User: An arginine stands out at this site, meeting acidic, polar and hydrophobic side chains of a 63-residue minibinder. It belongs to the target, a DUF4145 domain-containing protein from Gammaproteobacteria.

Target sequence: MNQVDFKDLLLSKSDIESVIYTHIHIEHLVVNFLENSLPEPSHLKPMRLDYFSRVNLALALGIASDLKAPLISLGKMRNDFAHNLGQSIDKNRINNFYGSFSSEHRQKIHKLAHDLGVFGLDEGVNWKDMEPKSKFSLCCISLFYFVRFSVLEQSHSQKL

Starting binder: MLTPEEKLDFYAALFDSGNPSMKEILEAIEVVSDATEQKGEISPELEEKVDKLYELVKKKLFS

Folding the sequences together gives this model.
């Protein structure tokens, strides 16, 4: 799935669907990384690891440690929505999720928003002026590609 | 319908020739990822192209 389709799909989904959809795609990246990084990955299935355990194992195998907080925040949000189906992505939820990223990653999220022009933003428009759903979608896209790039970094490092 | 090698060459040239859009940067991440995940078919020439595009993407995304 390309990045434009991912963003457009998130913007068209309900808030709970967006959280679940993002969680599924990021968990798929994590599972694939584990399967490709371990000598005998067939032993993972009997362990029946949950999402949080899979994230911790991926970190132990070298995924960038500053991705831990946003990966955990996403999992908690998914669990929250599963227990409280009437919830929405409001300003507080997106601020908590956004705040879980490192300062370096947050600067890149802002650059992505500016470069995309996706949310009607002109060059230099402030992150704080974006609607919560748009901020959430941008953070999800960013997290997906931060994880995917961290997997690439690990693959290139291990190959050498 | 481009081969993996043709996709790698296309995005490397795009990155060398200008300032790629964010969409093009994310597309390049997918191209590098797909090529890196292929098993048993990576020639030395293909691997060099993968490494080249990876470094170009790294520079644009995190430099």
């Amino acid at each position: 799935m390309n990045q434009v389709d991912f963003k457009d799909l998130l913007l068209s989904k309900s808030d709970i669907e967006s959280v679940i959809y993002t969680h599924i795609h990021i968990e798929h990246l994590v599972v694939n990384f584990l399967e490709n990084s371990l000598p005998e990955p067939s032993h993972l299935k009997p362990m029946r690891l949950d999402y949080f355990s899979r994230v911790n194992l991926a970190l132990a195998l070298g995924i960038a440690s500053d991705l831990k907080a946003p990966l955990i925040s996403l999992g908690k949000m998914r669990n929250d929505f599963a227990h409280n189906l009437g919830q929405s992505i409001d300003k507080n939820r997106i601020n908590n999720f956004y705040g879980s990223f490192s300062s370096e990653h947050r600067q890149k999220i802002h650059k992505l928003a500016h470069d995309l022009g996706v949310f009607g933003l002109d060059e230099g428009v402030n992150w704080k002026d974006m609607e919560p759903k748009s901020k959430f979608s941008l953070c999800c896209i960013s997290l997906f590609y931060f994880v995917r790039f961290s997997v690439l970094e690990q693959s290139h490092s291990q190959k050498l | 319908m481009l081969t993996p090698e043709e996709k790698l060459d296309f995005y490397a040239a795009l990155f060398d020739s200008g300032n790629p859009s964010m969409k093009e940067i994310l597309e390049a991440i997918e191209v590098v990822s797909d090529a890196t995940e292929q098993k048993g078919e990576i020639s030395p020439e293909l691997e060099e192209k993968v490494d080249k595009l990876y470094e170009l993407v790294k520079k644009k995304l995190f430099s």

How do the two fit together?

Reply: The structures and verdicts here all come from computation, not from measured binding. That arginine is the target's R148, which forms salt bridges with E30 and D34 on binder helix 2. The same helix lies against target L112, Y145 and L152. Binder helix 3 covers target F149, L152, E153 and H156 and reaches K108 and K159. Each trial is compared with the current lead, initially this starting binder.

User: Would E30Q be a step backward for this binder?

Reply: Yes, predicted binding worsens sharply. Besides pairing with target R148, E30 packs against N2 and Y145 and hydrogen bonds to Y145 and the N2 backbone. Glutamine keeps the shape but removes the charge, and the variant cannot be placed reliably on the target. The starting interface may depend on that carboxylate.

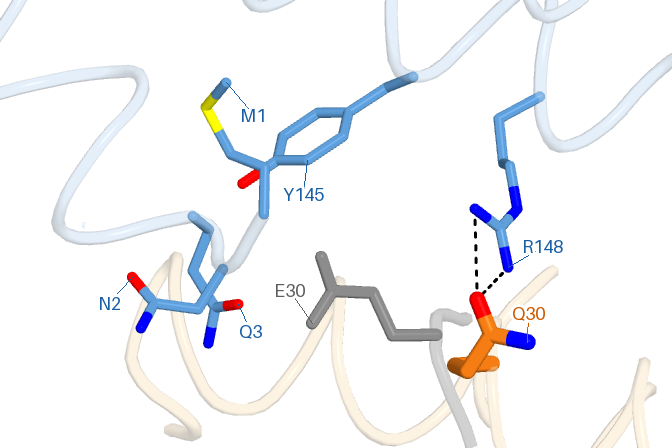
E30Q, with the old side chain in gray, the new one in orange, and target residues including N2, Y145 and R148 in blue. In every panel, a dashed line is a polar contact in that particular model; only those that persist from model to model count as bonds in the text.

User: Say whether E30K raises binding.

Reply: It doesn't; it lowers predicted binding greatly. Lysine puts a positive charge where glutamate pairs with target R148, so repulsion is plausible. With no trustworthy model of the complex, that remains an inference.

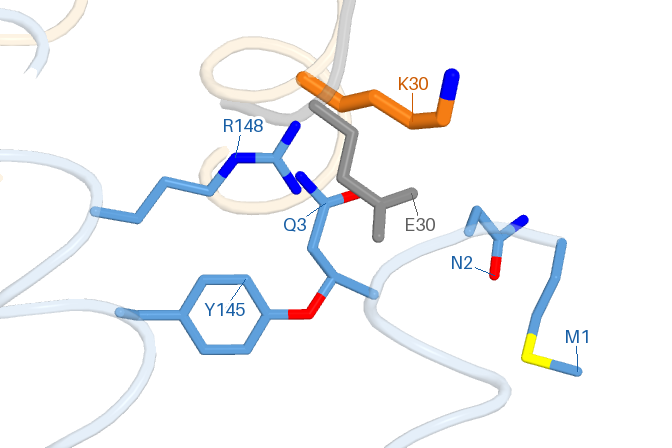
E30K beside target N2, Q3, Y145 and R148.

User: What's the likely effect of V57K?

Reply: Likely a large loss in binding. V57, on helix 3, rests against target F149, while the lysine variant finds no convincing docked arrangement. A long, charged side chain may fit poorly in a small space beside an aromatic ring. The starting binder remains the current lead.

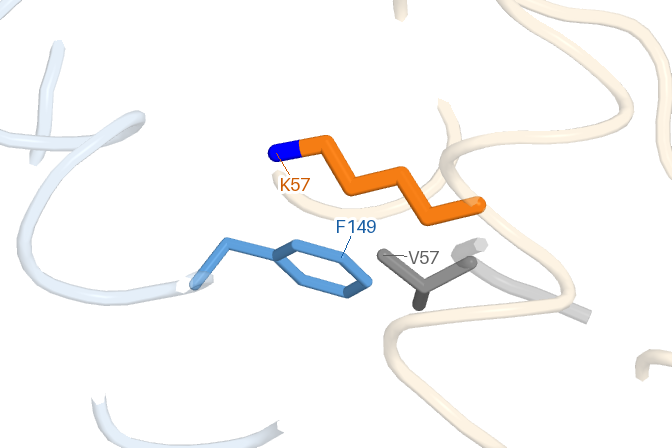
V57K near target F149, with the variant laid onto the earlier design's pose.

User: Would L61Y strengthen how the binder grips the target?

Reply: Yes, it strengthens predicted binding greatly. On helix 3, L61 only grazes target K108. Tyrosine packs against K108, F146 and F149 and adds a backbone hydrogen bond with K108. Elsewhere, binder M22 gains packing with target K108 and K111, and binder K23 gains a backbone hydrogen bond with D115, although binder Y54 leaves F149.

The larger ring probably reaches an aromatic patch that leucine leaves uncovered, and may help seat the start of helix 2. The L61Y variant becomes the current lead.

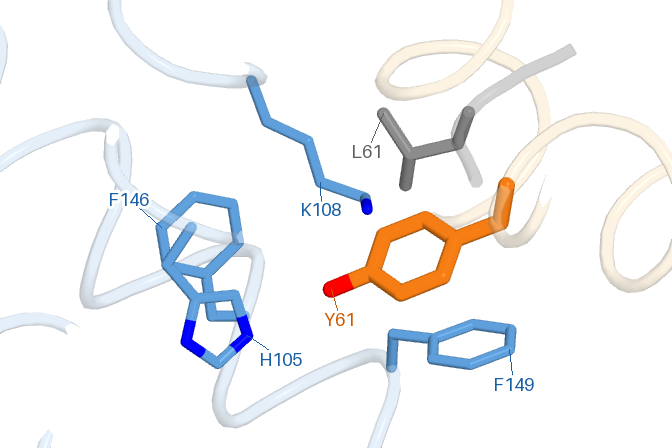
L61Y among target H105, K108, F146 and F149.

User: With Y61 in place, tag the E30Q variant as better, worse or a tie.

Reply: A predicted tie. Here E30 touches target N2, hydrogen bonds to Y145 and pairs with R148, whereas glutamine simply lies against Y145 and R148. The mutation that badly hurts the starting binder is now tolerated, perhaps because the contacts gained with Y61 make this charge dispensable. Ties are not carried forward, so E30 stays.

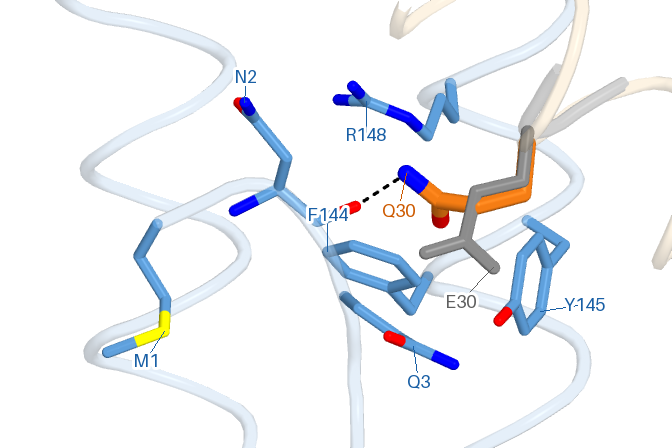
E30Q with target N2, F144, Y145 and R148.

User: Assume Y54F is introduced. Is binding to the target predicted to drop?

Reply: Yes, it is predicted to drop steeply. Y54, on helix 3, sits against target L152, E153 and H156, and phenylalanine keeps those same neighbors. The hydroxyl is the only chemical difference, but the contacts don't explain why removing it costs so much.

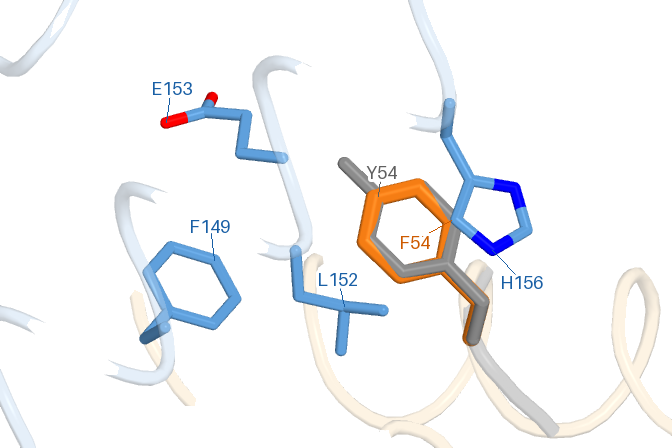
Y54F alongside target F149, L152, E153 and H156.

User: Would K58Y set this binder back?

Reply: Yes, modelled binding gets much worse. K58, also on helix 3, leans on target F149, presumably through the hydrocarbon part of its side chain. The tyrosine variant has no dependable placement on the target. A rigid ring may not fit where a flexible lysine does, even with an aromatic partner nearby.

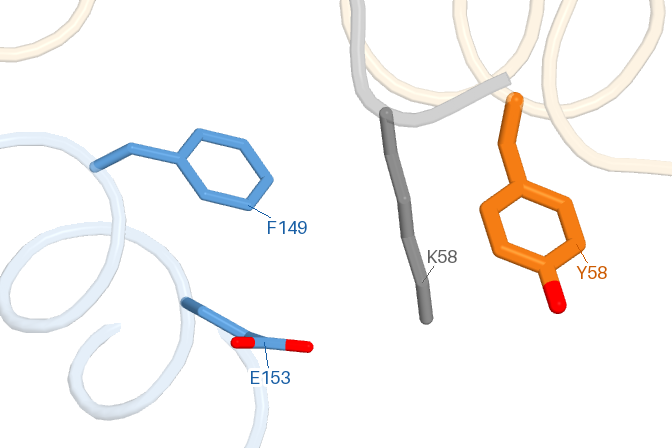
K58Y near target F149 and E153, with the variant superimposed on the earlier design's pose.

User: Say whether L26F improves binding.

Reply: It does, according to the prediction. In the current lead, L26 on helix 2 contacts target L112 and Y145. Phenylalanine keeps both and extends to S142 and F146, which suggests that it fills this largely hydrophobic patch more completely. Target F146 now meets both F26 and Y61 of the binder. L26F joins L61Y in the current lead.

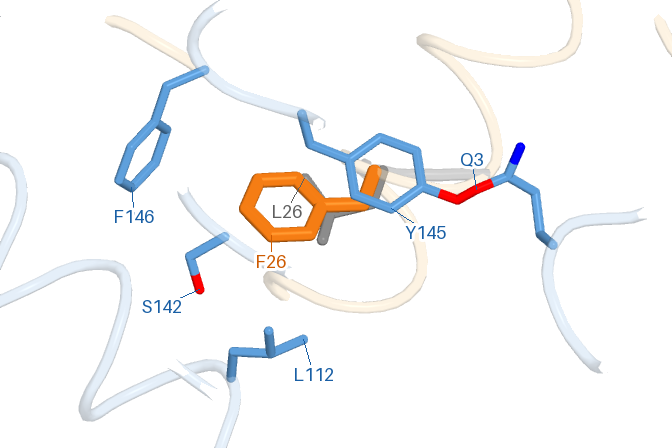
L26F among target L112, S142, Y145 and F146.

User: What's the likely effect of E37D?

Reply: Likely no real change in binding. E37, on helix 2, forms a salt bridge with target R148, and aspartate keeps it despite being one carbon shorter. The long arginine side chain can probably accommodate either reach. E37 stays.

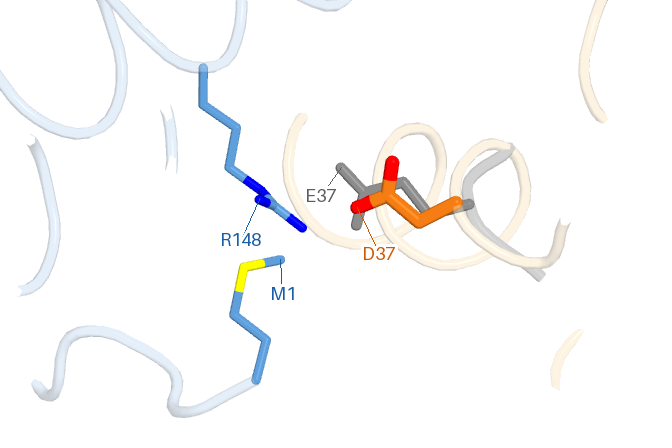
E37D beside target M1 and R148.

User: Would I29F tighten the binder's grip on the target?

Reply: No, it is predicted to weaken the grip severely. I29, on helix 2, nestles against target R148 and F149, and no reliable complex emerges with phenylalanine. Isoleucine may already fill the available space, so a ring that suits position 26 could be too bulky one helical turn away.

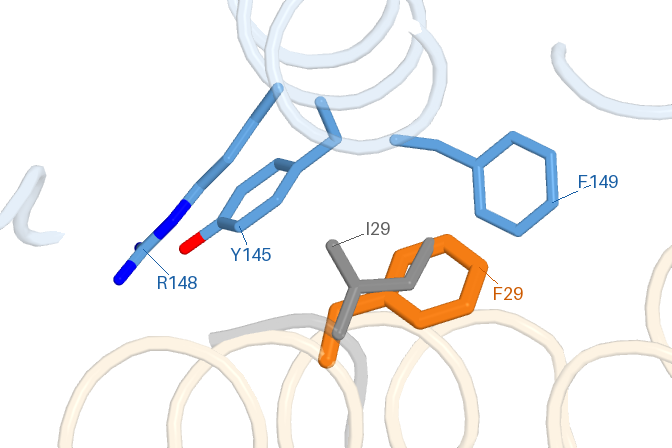
I29F with target Y145, R148 and F149.

User: Tag the E47D variant: better, worse or tie?

Reply: Tie, as computed. Glutamate and aspartate at this helix 3 position each form a salt bridge with target K159. Shortening the acid preserves the pairing, which probably explains the level result. The current lead keeps E47.

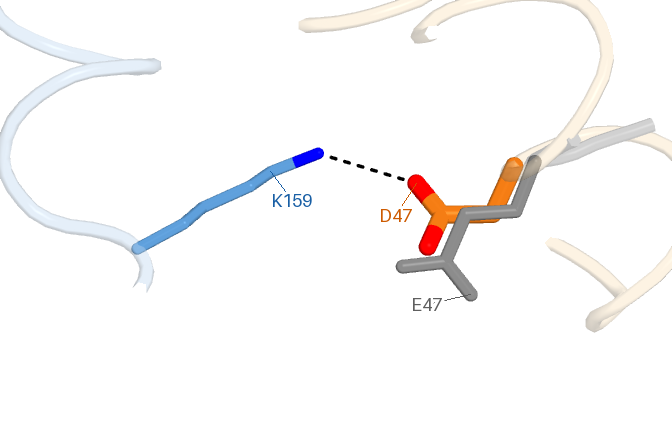
E47D next to target K159.

User: Suppose F62Y is introduced. Is binding predicted to drop?

Reply: No, it's predicted to stay level. F62, near the end of helix 3, lies against target F149 and E153. Tyrosine retains that packing and adds a hydrogen bond to E153. The new bond may do little more than replace bonds to water, and the mutation is not kept.

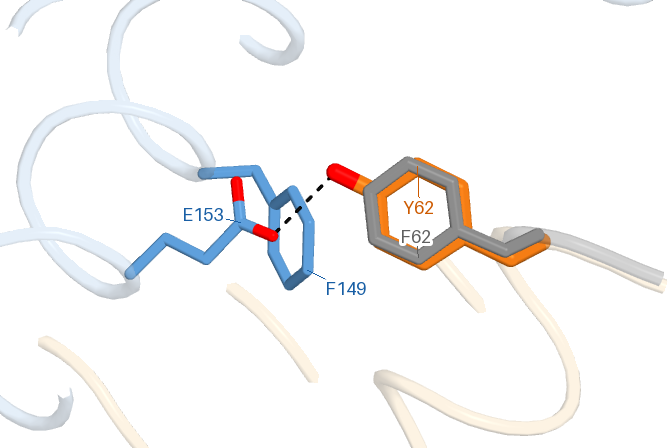
F62Y beside target F149 and E153.

User: Would D51Y be a step backward?

Reply: No, the prediction is more like standing still. D51, on helix 3, pairs with target K159, while tyrosine gives up that salt bridge and just brushes H156. The bridge seems dispensable, possibly because binder E47 also pairs with K159. D51 stays.

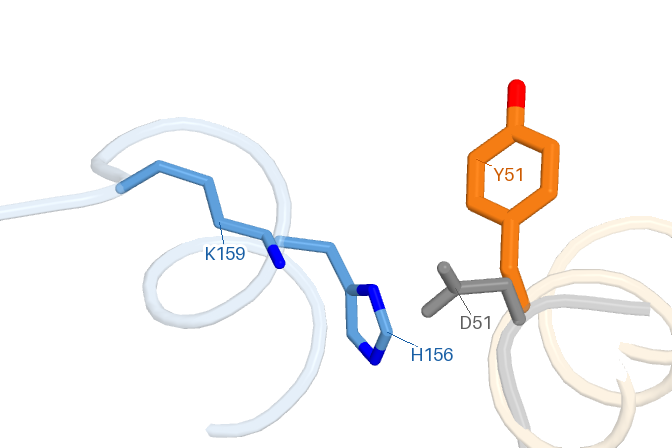
D51Y near target H156 and K159.

User: Say whether S21T raises binding.

Reply: It doesn't; computed binding is flat. S21 sits in the loop before helix 2 and touches target D115, as threonine does. The extra methyl group finds no new partner, and the current lead is unchanged.

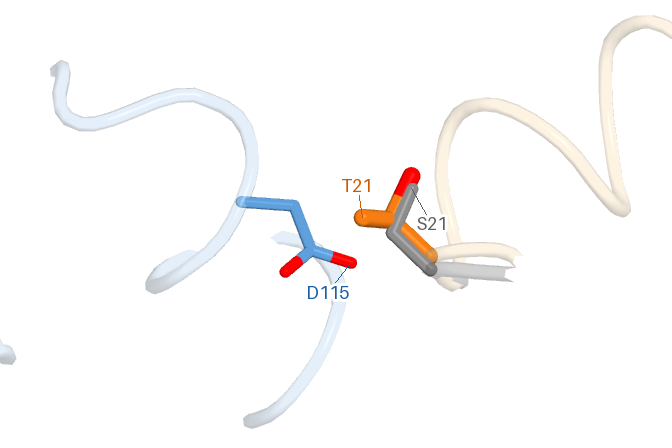
S21T next to target D115.

User: What effect is V57T likely to have?

Reply: Likely little or none on binding. In the current lead, V57 only skims target F149, and threonine makes no lasting target contact. Elsewhere, binder E30 gains a hydrogen bond to the backbone of target M1. Threonine's valine-like size may explain why it is tolerated where lysine is not, though the lysine trial uses the starting binder. V57 stays.

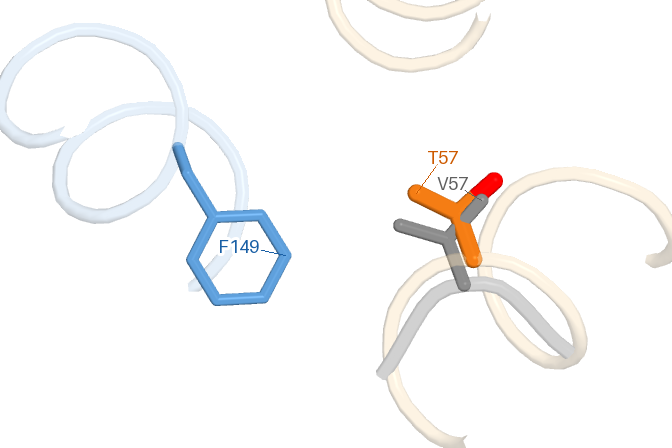
V57T shown with target F149.

User: With both F26 and Y61 present, would E30Q strengthen the grip?

Reply: No, predicted binding stays roughly where it is. E30 now makes only glancing contact with target N2, Q3, Y145 and R148. Glutamine packs against Q3, Y145 and R148 and hydrogen bonds to Y145, and binder D51 gains a hydrogen bond to target H156. However, binder D34 loses its bridge to R148, and binder T36 comes away from L152. These gains and losses may cancel, and E30 is retained.

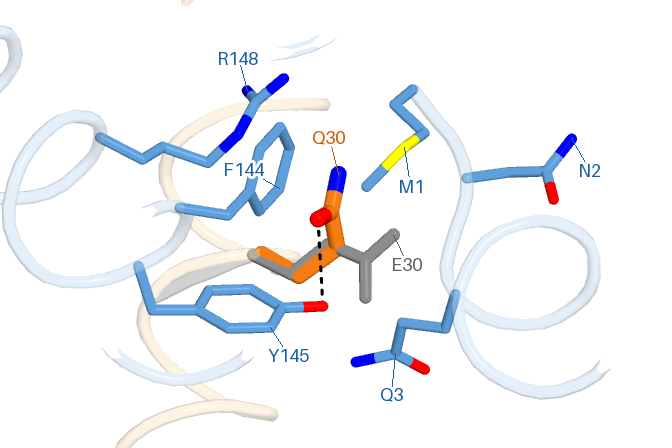
E30Q among target N2, Q3, Y145 and R148.

User: Is the D34K variant better, worse or a tie?

Reply: A tie in the predictions. D34, on helix 2, forms a salt bridge with target R148, which lysine hardly contacts. Binder E30 then packs against R148 and pairs with it, so a neighboring acid appears to cover for the reversed charge. D34 stays.

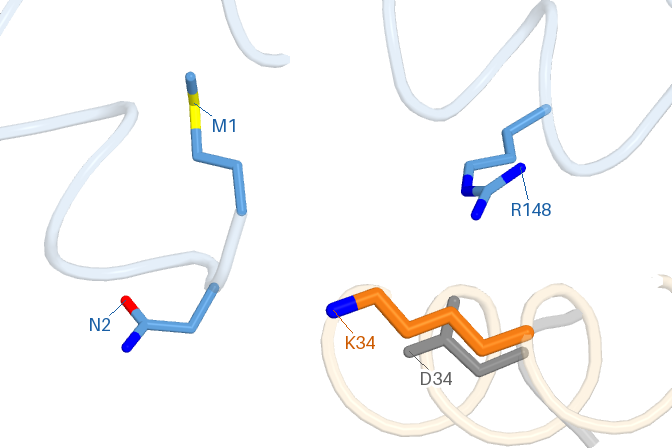
D34K with target M1, N2 and R148.

User: Assume Y54R is introduced. Is binding expected to fall?

Reply: Yes, it's expected to fall. Tyrosine spans target L152, E153 and H156, but arginine keeps only H156, through packing and a hydrogen bond. Binder K58 trades its contact with target F149 for a salt bridge to E153, while binder T36 loses L152 and binder D51 loses K159.

Reduced packing may contribute, but it cannot be the whole story at this position, since phenylalanine keeps tyrosine's contacts and suffers a large loss in its own trial. Y54 stays.

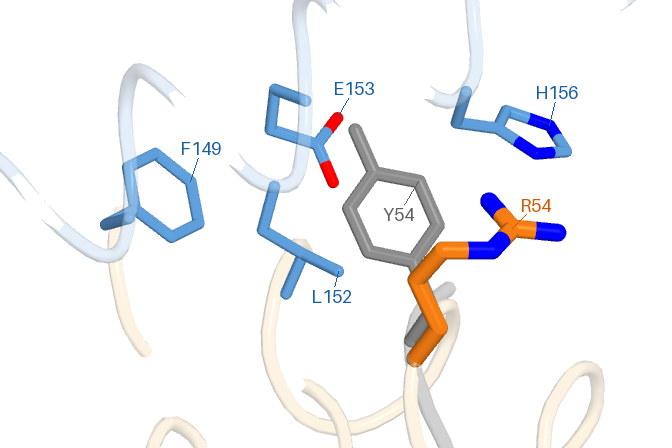
Y54R alongside target F149, L152, E153 and H156.

User: Would F62H be a step backward for this binder?

Reply: No, modelled binding holds about steady. Histidine replaces phenylalanine's packing against target F149 and E153 with a hydrogen bond to E153. The exchange may be even, or this end of helix 3 may contribute little. F62 is retained.

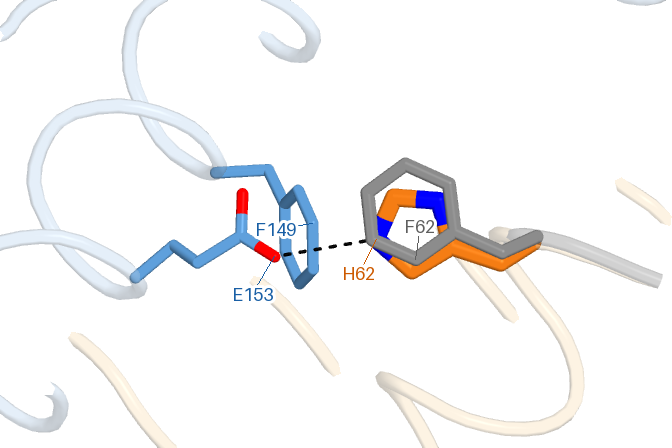
F62H beside target F149 and E153.

User: Which design comes out best overall?

Reply: The binder carrying L26F+L61Y, which is predicted to bind far better than the starting design.

Final binder: MLTPEEKLDFYAALFDSGNPSMKEIFEAIEVVSDATEQKGEISPELEEKVDKLYELVKKKYFS

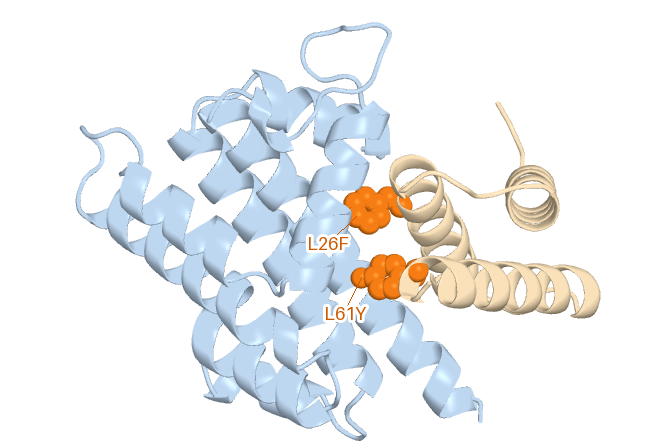
The whole final complex, with the target in pale blue, the binder in pale orange and the side chains of L26F+L61Y as orange spheres.

User: What does this target want from a binder?

Reply: The predictions favor aromatic side chains that reach the patch around target F146. Tyrosine at binder position 61 gives the large gain, covering target K108, F146 and F149. Phenylalanine at binder position 26 adds to it against target L112, S142, Y145 and F146. Over target L152, E153 and H156, they favor keeping tyrosine at binder position 54, where both phenylalanine and arginine lose ground.

Added bulk is not favored everywhere. Near target F149, the predictions support keeping the binder's I29 and K58 and a small residue at position 57, and avoiding I29F, K58Y and V57K.

The binder's acids facing target R148 and K159 are more forgiving once the aromatic contacts are in place: the single mutations tried at positions 30, 34, 37, 47 and 51 leave predicted binding level, as do those at positions 21 and 62. Without Y61, the predictions strongly favor keeping glutamate at position 30 over glutamine or lysine.